# Binder notebook: a carboxymuconolactone decarboxylase family protein

The target is a bacterial carboxymuconolactone decarboxylase family protein, and the binder is an 83-residue minibinder.

Target sequence: MTPAAPGRPDQPLQVGGGRTSIGDVAPKLAELTDDVLFADVWNREGLAARDRSLITVAALVAGGDAQQLRFHLGRAVENGVEPSELIEAITHLAFYTGWPKAMTAIGVAREVLADDER

Starting binder: SLYAMAEKAMEKWRESGAGVNPTLEEVKEQIRDVKAFKREAEKLLRKAEADGDEEAAFEYEQIASNFEDDLAEYRAKRAELEQ

In silico complex, binder last:
Amino acid sequence: MTPAAPGRPDQPLQVGGGRTSIGDVAPKLAELTDDVLFADVWNREGLAARDRSLITVAALVAGGDAQQLRFHLGRAVENGVEPSELIEAITHLAFYTGWPKAMTAIGVAREVLADDER
Amino acid sequence: SLYAMAEKAMEKWRESGAGVNPTLEEVKEQIRDVKAFKREAEKLLRKAEADGDEEAAFEYEQIASNFEDDLAEYRAKRAELEQ
């Protein structure tokens, strides 16, 4: 399946969600991921989607999770974060999460920015 | 400034094309960068202490400590790549 419909607040499915990743192995976890996390939590009042993307990127940088970071850097752009703001965020985080993880994140961000430049 | 040094290093790393799997030479370069950052943080710490600026001293002490942890992590990676 090509990417799901754009991530409007009331959309039930998102690209890179549970069903496309693990639906064949863990259908209940996929359901919770898609229907609770992406369709509900991400759309909850009280924190804008842009801010949710920034804190999600921060957590993934700190954890060193390059695969999920690729997805969430793209989602952050879709949610209104500029690519330059993502670089600034990673630069800021180098002082808190550590330079090795920040340098890994810069490598991932370069891949994401190169895709955006096509 | 420390931020300016950090920003230049980030740009260098991004332009180099290094990804999640840095080479031995890239790890050595990162060690050199972080050593310079730590020295600058320690200089700023000494100035903050001399000025009686307890908040700044606390912050620079933590930053310098974090860079020392970073050096330990990079040195372990360097040793791994040298095997």

All structures and binding outcomes below were computed by a structure prediction model; none was measured.

## M10->V, R14->W, A18->G

In the starting design, M10 and R14 sat on binder helix 1. M10 lay against I90, T91, W99, M103 and I106 of the target, while R14 touched I87 and I106 and its backbone hydrogen-bonded to R110. A18, in the loop after the helix, made only slight contact with G107 and R110. The variant changed all three.

It was predicted to bind far better than the start, and all three changes entered the baseline. V10 kept T91, W99 and I106. W14 held its old contacts and added A109, R110 and A114. The broad aromatic surface of W14 probably helped, but the three changes were not separated.

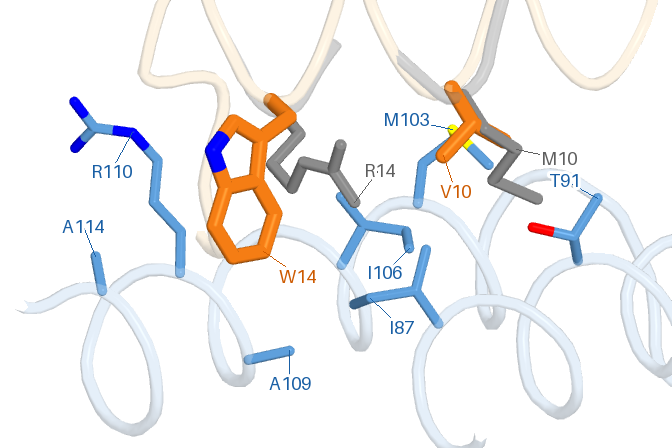
Close-up of M10->V and R14->W, old side chains gray and new ones orange, with target residues I87, T91, M103, I106, A109, R110 and A114 in blue. Throughout, dashed lines are the polar contacts of just the one model drawn; some don't hold up in repeat predictions, and the text doesn't count them.

## Y3->R, Y74->R

Binder Y3, near the start of helix 1, hydrogen-bonded to target E88 and lay against T91 and F95. Y74, on helix 3, covered W99 and P100. This variant put arginine at both positions.

Affinity was expected to be greatly reduced, and the baseline stood. The model could not place this binder reliably, so no new contacts can be read. One plausible reason is that two aromatic rings were exchanged for charged chains beside largely nonpolar target residues.

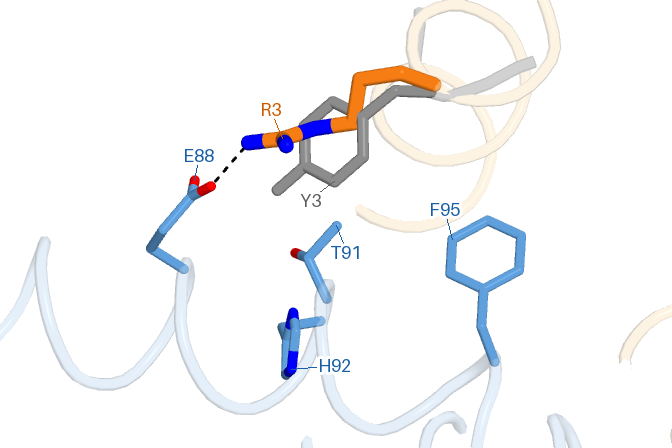
Close-up of Y3->R, with target residues E88, T91, H92 and F95.

## Q30->K, V34->F, F67->Y

Two of these changes were on binder helix 2, where Q30 hydrogen-bonded to target W99 and V34 rested on the same tryptophan. The third was on helix 3, where F67 sat against F95.

The variant was predicted to bind far worse than the baseline, which was kept. Again there was no dependable placement. K30 brought in a charge, F34 added bulk and Y67 added a polar hydroxyl, but nothing here shows which mattered.

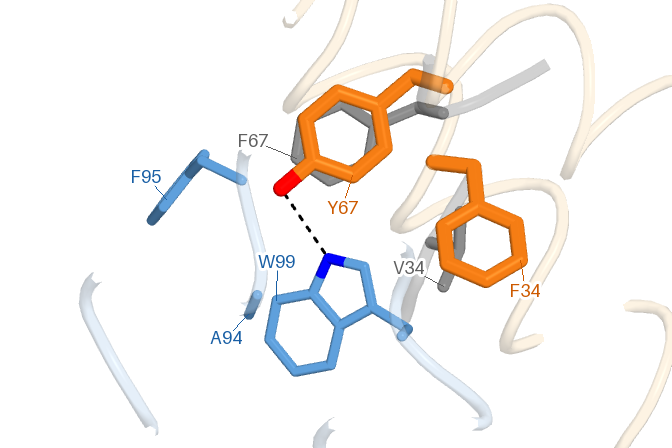
Close-up of F67->Y and V34->F, with target residues A94, F95 and W99.

## V10->K, G18->L

V10 touched T91, W99 and I106 of the target from the middle of helix 1, and G18 lightly met G107 from the loop. Lysine replaced the first and leucine the second.

A large loss of affinity was expected, so neither change was carried forward. The model settled on no trustworthy pose. A charged lysine among nonpolar target side chains is a likely problem, though the bulkier L18 may have contributed.

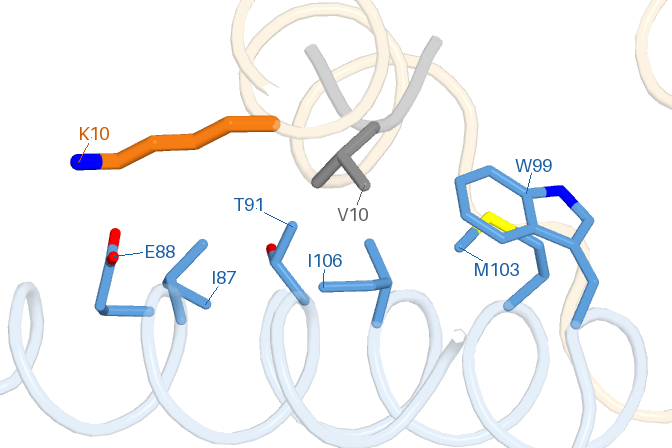
Close-up of V10->K, laid onto the earlier design's pose, with target residues I87, E88, T91, W99, M103 and I106.

## A6->P, V10->G

Both positions were on binder helix 1. A6 touched target F95 and W99, and V10 touched T91, W99 and I106. The variant introduced proline and glycine.

It was predicted to bind far worse, leaving the baseline as it was. The predicted complex was too uncertain to give contacts. Proline and glycine both tend to disfavor a helix, and G10 also lacks a side chain to cover the target, so a disturbed helix 1 is a reasonable inference.

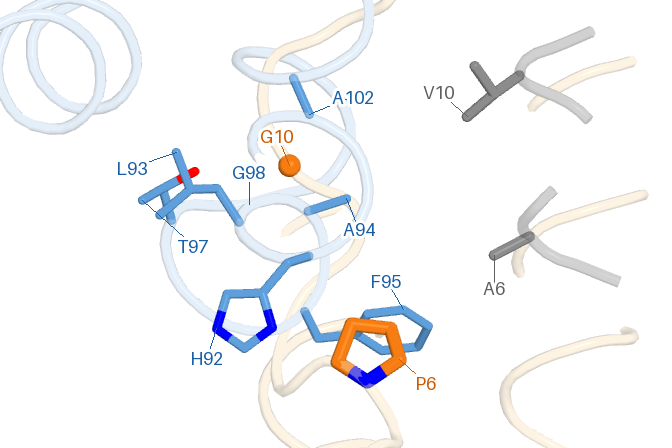
Close-up of V10->G and A6->P, laid onto the earlier design's pose, with target residues including H92, F95, T97, G98 and A102.

## G17->E, V34->I

G17, in the loop after helix 1, grazed target R110. V34, on helix 2, rested on W99. Glutamate and isoleucine took their places.

This variant was predicted to bind worse than the baseline, which did not change. E17 actually gained contact with R110, including a hydrogen bond from its own backbone, and I34 still met W99. A9 of the binder, however, lost its contact with W99. The contacts do not clearly explain the result: opposite charges at E17 and R110 were not enough to improve it.

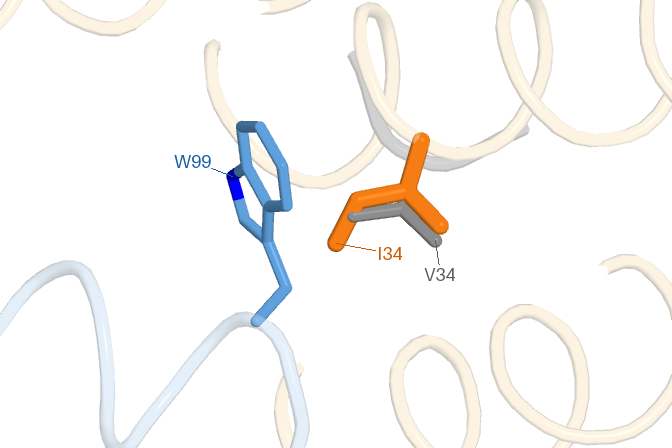
Close-up of V34->I, with target residue W99.

## W14->Q, V34->M

Here W14, which lay across I87, I106, A109, R110 and A114 of the target, became glutamine. V34, the helix 2 residue against W99, became methionine.

Affinity was expected to fall sharply, and the baseline was retained. Q14 kept I87, I106 and the backbone hydrogen bond to R110, but lost A109, A114 and the side-chain contact with R110. M34 reached P100 as well as W99. The smaller, polar Q14 probably covered this surface less well, although M34 may share the blame.

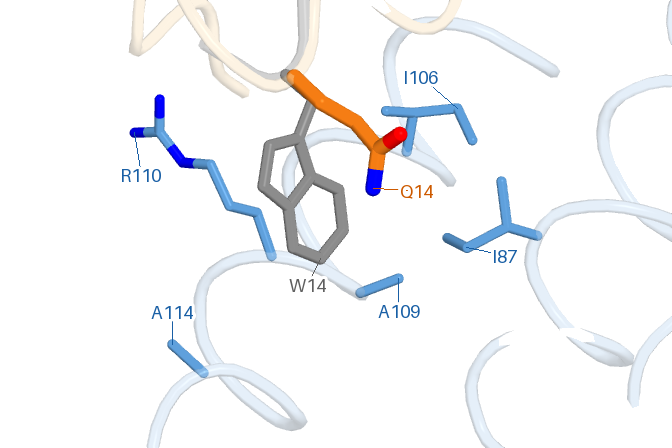
Close-up of W14->Q, with target residues I87, I106, A109, R110 and A114.

## Y3->F, W14->Q

The same glutamine was tried at position 14, this time with phenylalanine at position 3, where Y3 had hydrogen-bonded to target E88 and touched T91 and F95.

The variant was predicted to bind worse, and the baseline stayed in place. F3 still lay against E88, T91 and F95 but, without a hydroxyl, could not keep the hydrogen bond. Q14 again lost A109 and A114. Either loss could account for the drop.

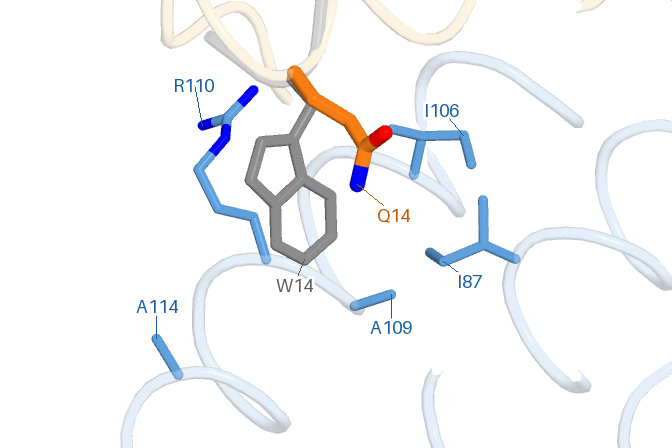
Close-up of W14->Q, with target residues I87, I106, A109, R110 and A114.

## A9->Y, W14->R

A9, on helix 1, made a small contact with target W99. It became tyrosine, while W14 returned to the arginine of the starting design.

The prediction was far worse binding than the baseline, so both changes were dropped. Y9 had only marginal contact with W99. R14 formed a salt bridge with target E117 but gave up A109, R110 and A114. The new charge pair apparently did not make up for the lost aromatic surface, though the bulk of Y9 confounds the comparison.

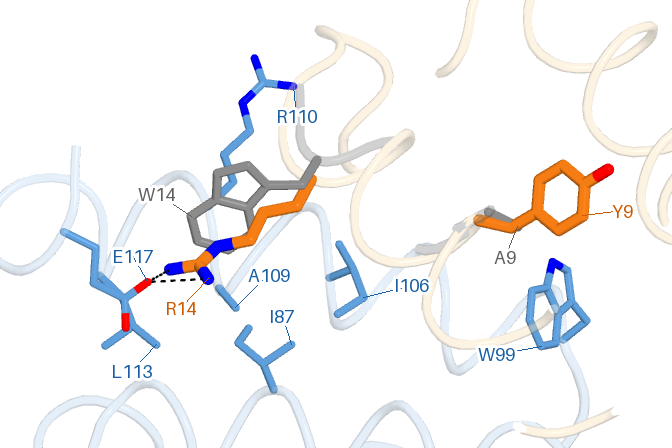
Close-up of W14->R and A9->Y, with target residues including I87, W99, A109, R110 and E117.

## G18->A, E59->N

G18 lightly met target G107 from the loop, and E59, on binder helix 3, hydrogen-bonded to Y96. The variant restored alanine at 18 and placed asparagine at 59.

It was expected to reduce affinity, and the baseline was unchanged. A18 made the same slight contact as glycine, whereas N59 had no lasting contact with the target. Loss of the hydrogen bond to Y96 is the more visible difference, but the two changes were not tested apart.

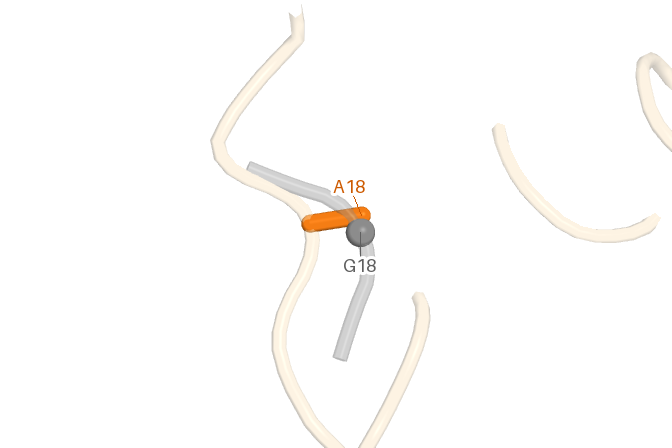
Close-up of G18->A, where no target residue is close enough to be drawn.

## A9->N, D70->W

A9 touched target W99 from helix 1. D70, on helix 3, lay near G98, W99 and P100, and its side chain hydrogen-bonded to the backbone of W99. Asparagine and tryptophan were substituted.

The variant was predicted to bind far worse than the baseline, which remained in use. N9 gained a hydrogen bond to W99, and W70 spread onto F95, yet D70's hydrogen bond was gone. V10 also lost W99. A large, mostly nonpolar W70 seems a poor replacement for a small polar group here.

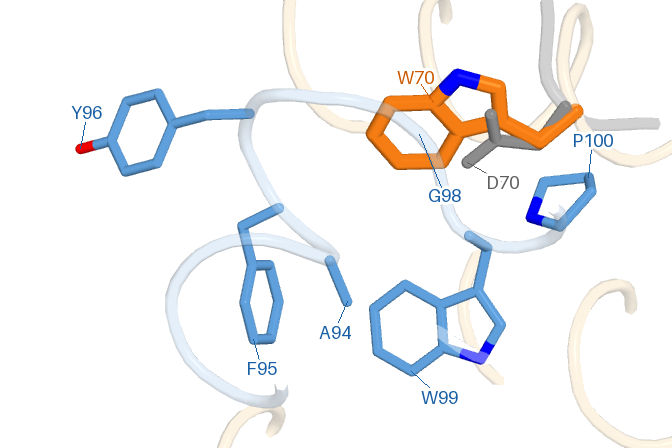
Close-up of D70->W, with target residues A94, F95, Y96, G98, W99 and P100.

## L2->K, W13->Y

On helix 1, L2 covered target F95, while W13 touched M103 and I106 and hydrogen-bonded through its side chain to the backbone of M103. They became lysine and tyrosine.

Binding was predicted to be worse, and neither change was adopted. K2 held no stable contact with the target. Y13 kept M103 and I106 but lost the hydrogen bond, and Y3 lost E88 and T91. Replacing nonpolar L2 with a charge beside F95 is a likely cost, but Y13 could also have contributed.

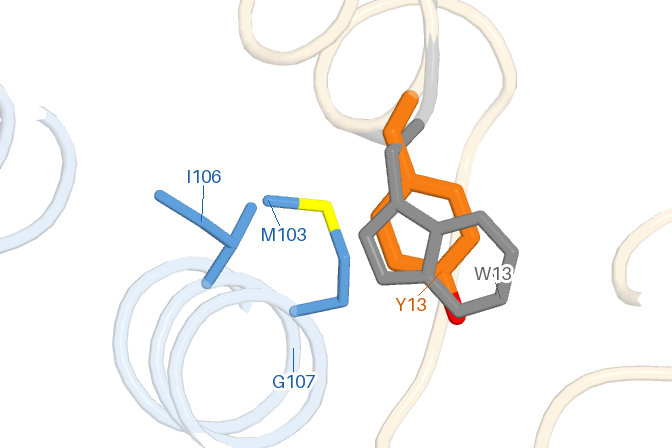
Close-up of W13->Y, with target residues M103, I106 and G107.

## V10->M, W14->L

V10, against T91, W99 and I106 of the target, went back to the starting methionine. W14, over I87, I106, A109, R110 and A114, became leucine.

Affinity was expected to be much reduced, so the baseline was kept. M10 added M103 to its contacts. L14 kept I87, I106 and R110, including the backbone hydrogen bond, but lost A109 and A114. Leucine is nonpolar yet smaller than tryptophan, which suggests that size matters at 14 as well as greasiness.

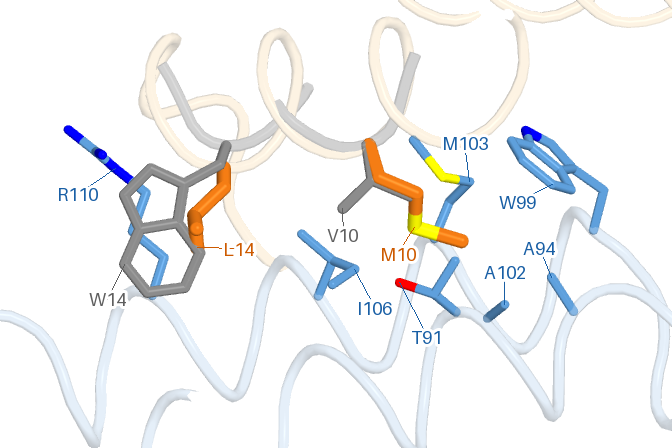
Close-up of V10->M and W14->L, with target residues including T91, W99, M103, I106 and R110.

## V10->F, F67->Y

Phenylalanine was tried at position 10 in place of the valine that touched T91, W99 and I106. On helix 3, F67, which lay against target F95, became tyrosine.

The variant was predicted to bind far worse, with no change to the baseline. F10 kept every V10 contact and added A102 and M103, but Y67 scarcely met F95 and W14 lost I106. More contact at position 10 did not bring a better prediction; the larger ring may have crowded its neighbors.

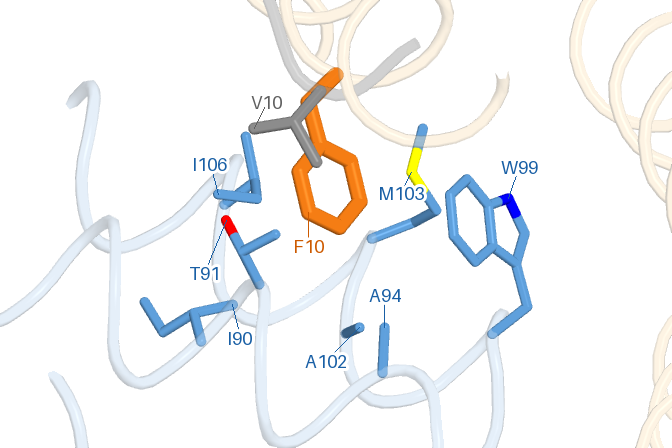
Close-up of V10->F, with target residues I90, T91, A94, W99, A102, M103 and I106.

## A6->M, W14->Y, F37->H

A6 touched target F95 and W99, W14 covered its five-residue surface, and F37, on helix 2, lay against W99. Methionine, tyrosine and histidine replaced them.

A large drop in affinity was expected, and the baseline held. M6 and H37 kept their partners. Y14 retained I87, I106, A109 and R110 but lost A114 and the backbone hydrogen bond. L2 and F67 both came away from F95. A smaller ring at 14 and a more polar one at 37 are possible causes that this variant cannot separate.

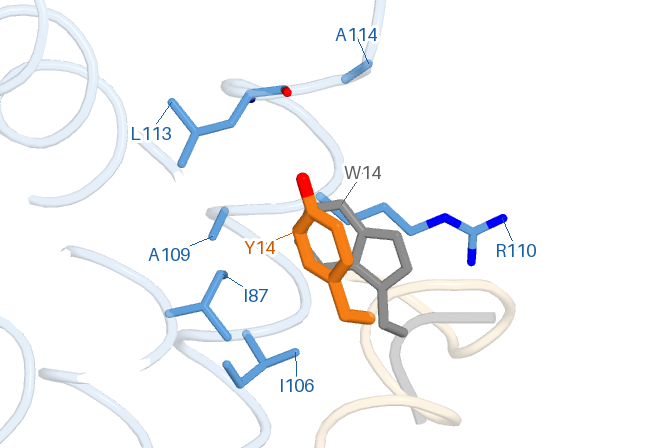
Close-up of W14->Y, with target residues I87, I106, A109, R110, L113 and A114.

## W13->Y, D70->S

Tyrosine was tried again at 13, where W13 touched M103 and I106 and hydrogen-bonded to the backbone of M103. With it, D70, beside G98, W99 and P100, became serine.

This variant was predicted to bind better than the baseline, and both changes were carried forward. Y13 kept only M103. S70 kept the side-chain hydrogen bond to the backbone of W99 and its contact with P100. Serine perhaps suits the site by staying small and polar without a negative charge, but credit cannot be divided between the changes.

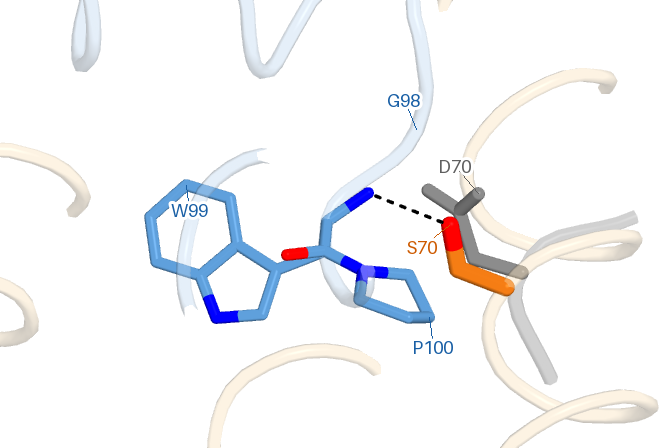
Close-up of D70->S, with target residues G98, W99 and P100.

## A9->Y, Y13->L, S70->L

Starting from the updated baseline, A9 touched W99, Y13 touched M103, and S70 hydrogen-bonded to the backbone of W99 and met P100. The variant made them tyrosine, leucine and leucine.

It was predicted to bind far worse, and the baseline was left alone. No placement was reliable enough to describe. L70 cannot make the side-chain hydrogen bond that S70 made, which may be part of the reason.

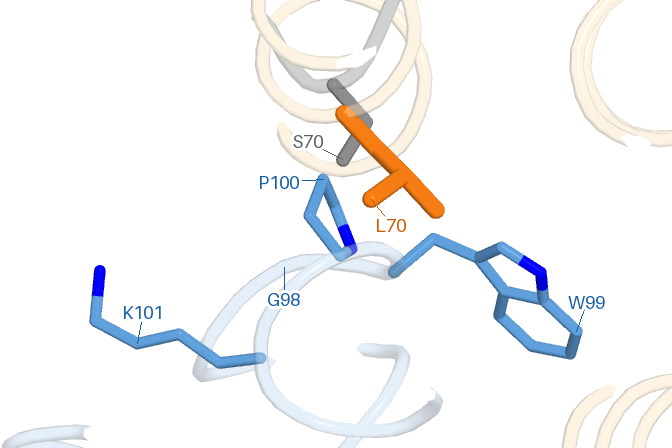
Close-up of S70->L, laid onto the earlier design's pose, with target residues G98, W99, P100 and K101.

## V20->P, Q30->F

V20, in the loop between helices 1 and 2, touched target V108. Q30, on helix 2, hydrogen-bonded to W99 and lay against M103. They became proline and phenylalanine.

Affinity was expected to be enhanced, and both changes joined the baseline. P20 touched G107, V108 and E111. F30 stayed on M103 without the hydrogen bond to W99, while Y74 gained one to the backbone of W99. Added nonpolar contact is a likely benefit, shared between the two changes.

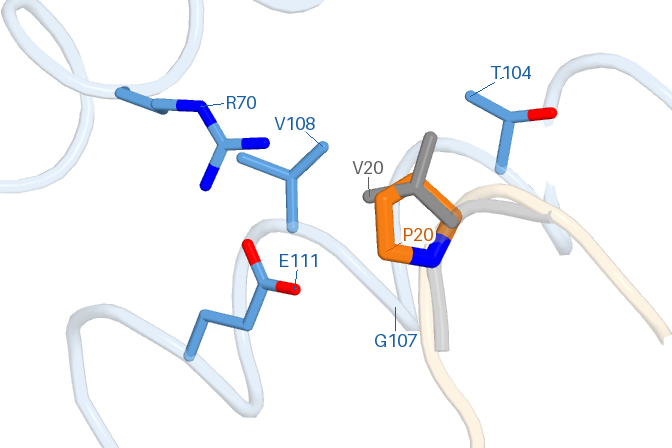
Close-up of V20->P, with target residues R70, T104, G107, V108 and E111.

## The best design and what this target wants

The best design carries M10->V, R14->W, A18->G, W13->Y, D70->S, V20->P and Q30->F, and is predicted to bind far better than the start.

Final binder: SLYAMAEKAVEKYWESGGGPNPTLEEVKEFIRDVKAFKREAEKLLRKAEADGDEEAAFEYEQIASNFEDSLAEYRAKRAELEQ

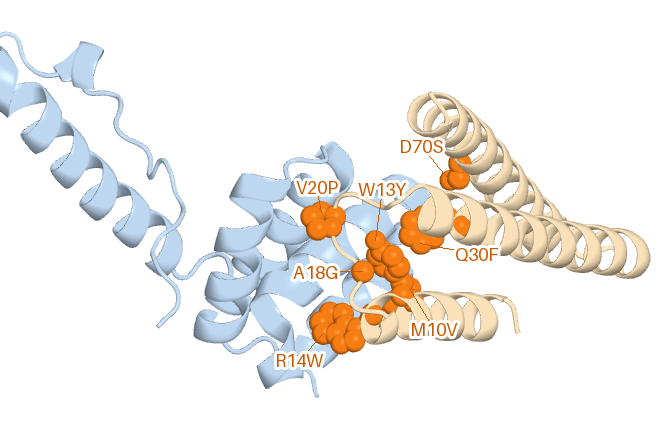
The whole final complex, target pale blue and binder pale orange, with side chains that differ from the start as orange spheres.

The predictions favor a mostly nonpolar binder face around target F95 and W99. Binder L2, Y3, A6, A9, V10, V34, F37, F67 and Y74 serve it. Small residues are favored at 6 and 9, and a modest nonpolar one at 10: lysine, glycine, methionine and phenylalanine at 10 all appeared in weaker variants. Lysine at 2 and arginine at 3 and 74 did too, so charge is best avoided there.

Further along the target, position 14 favors tryptophan, which spans I87 to A114. Glutamine, arginine, leucine and tyrosine all accompanied losses, though always with another change. Position 70 favors a small polar side chain that can hydrogen-bond to the backbone of W99; tryptophan and leucine fared badly in combination. Tyrosine at 13, proline at 20 and phenylalanine at 30 belong to the best design, but their separate effects remain unknown.

More contact alone is a poor guide: F10, W70 and E17 all gained some in variants predicted to be worse.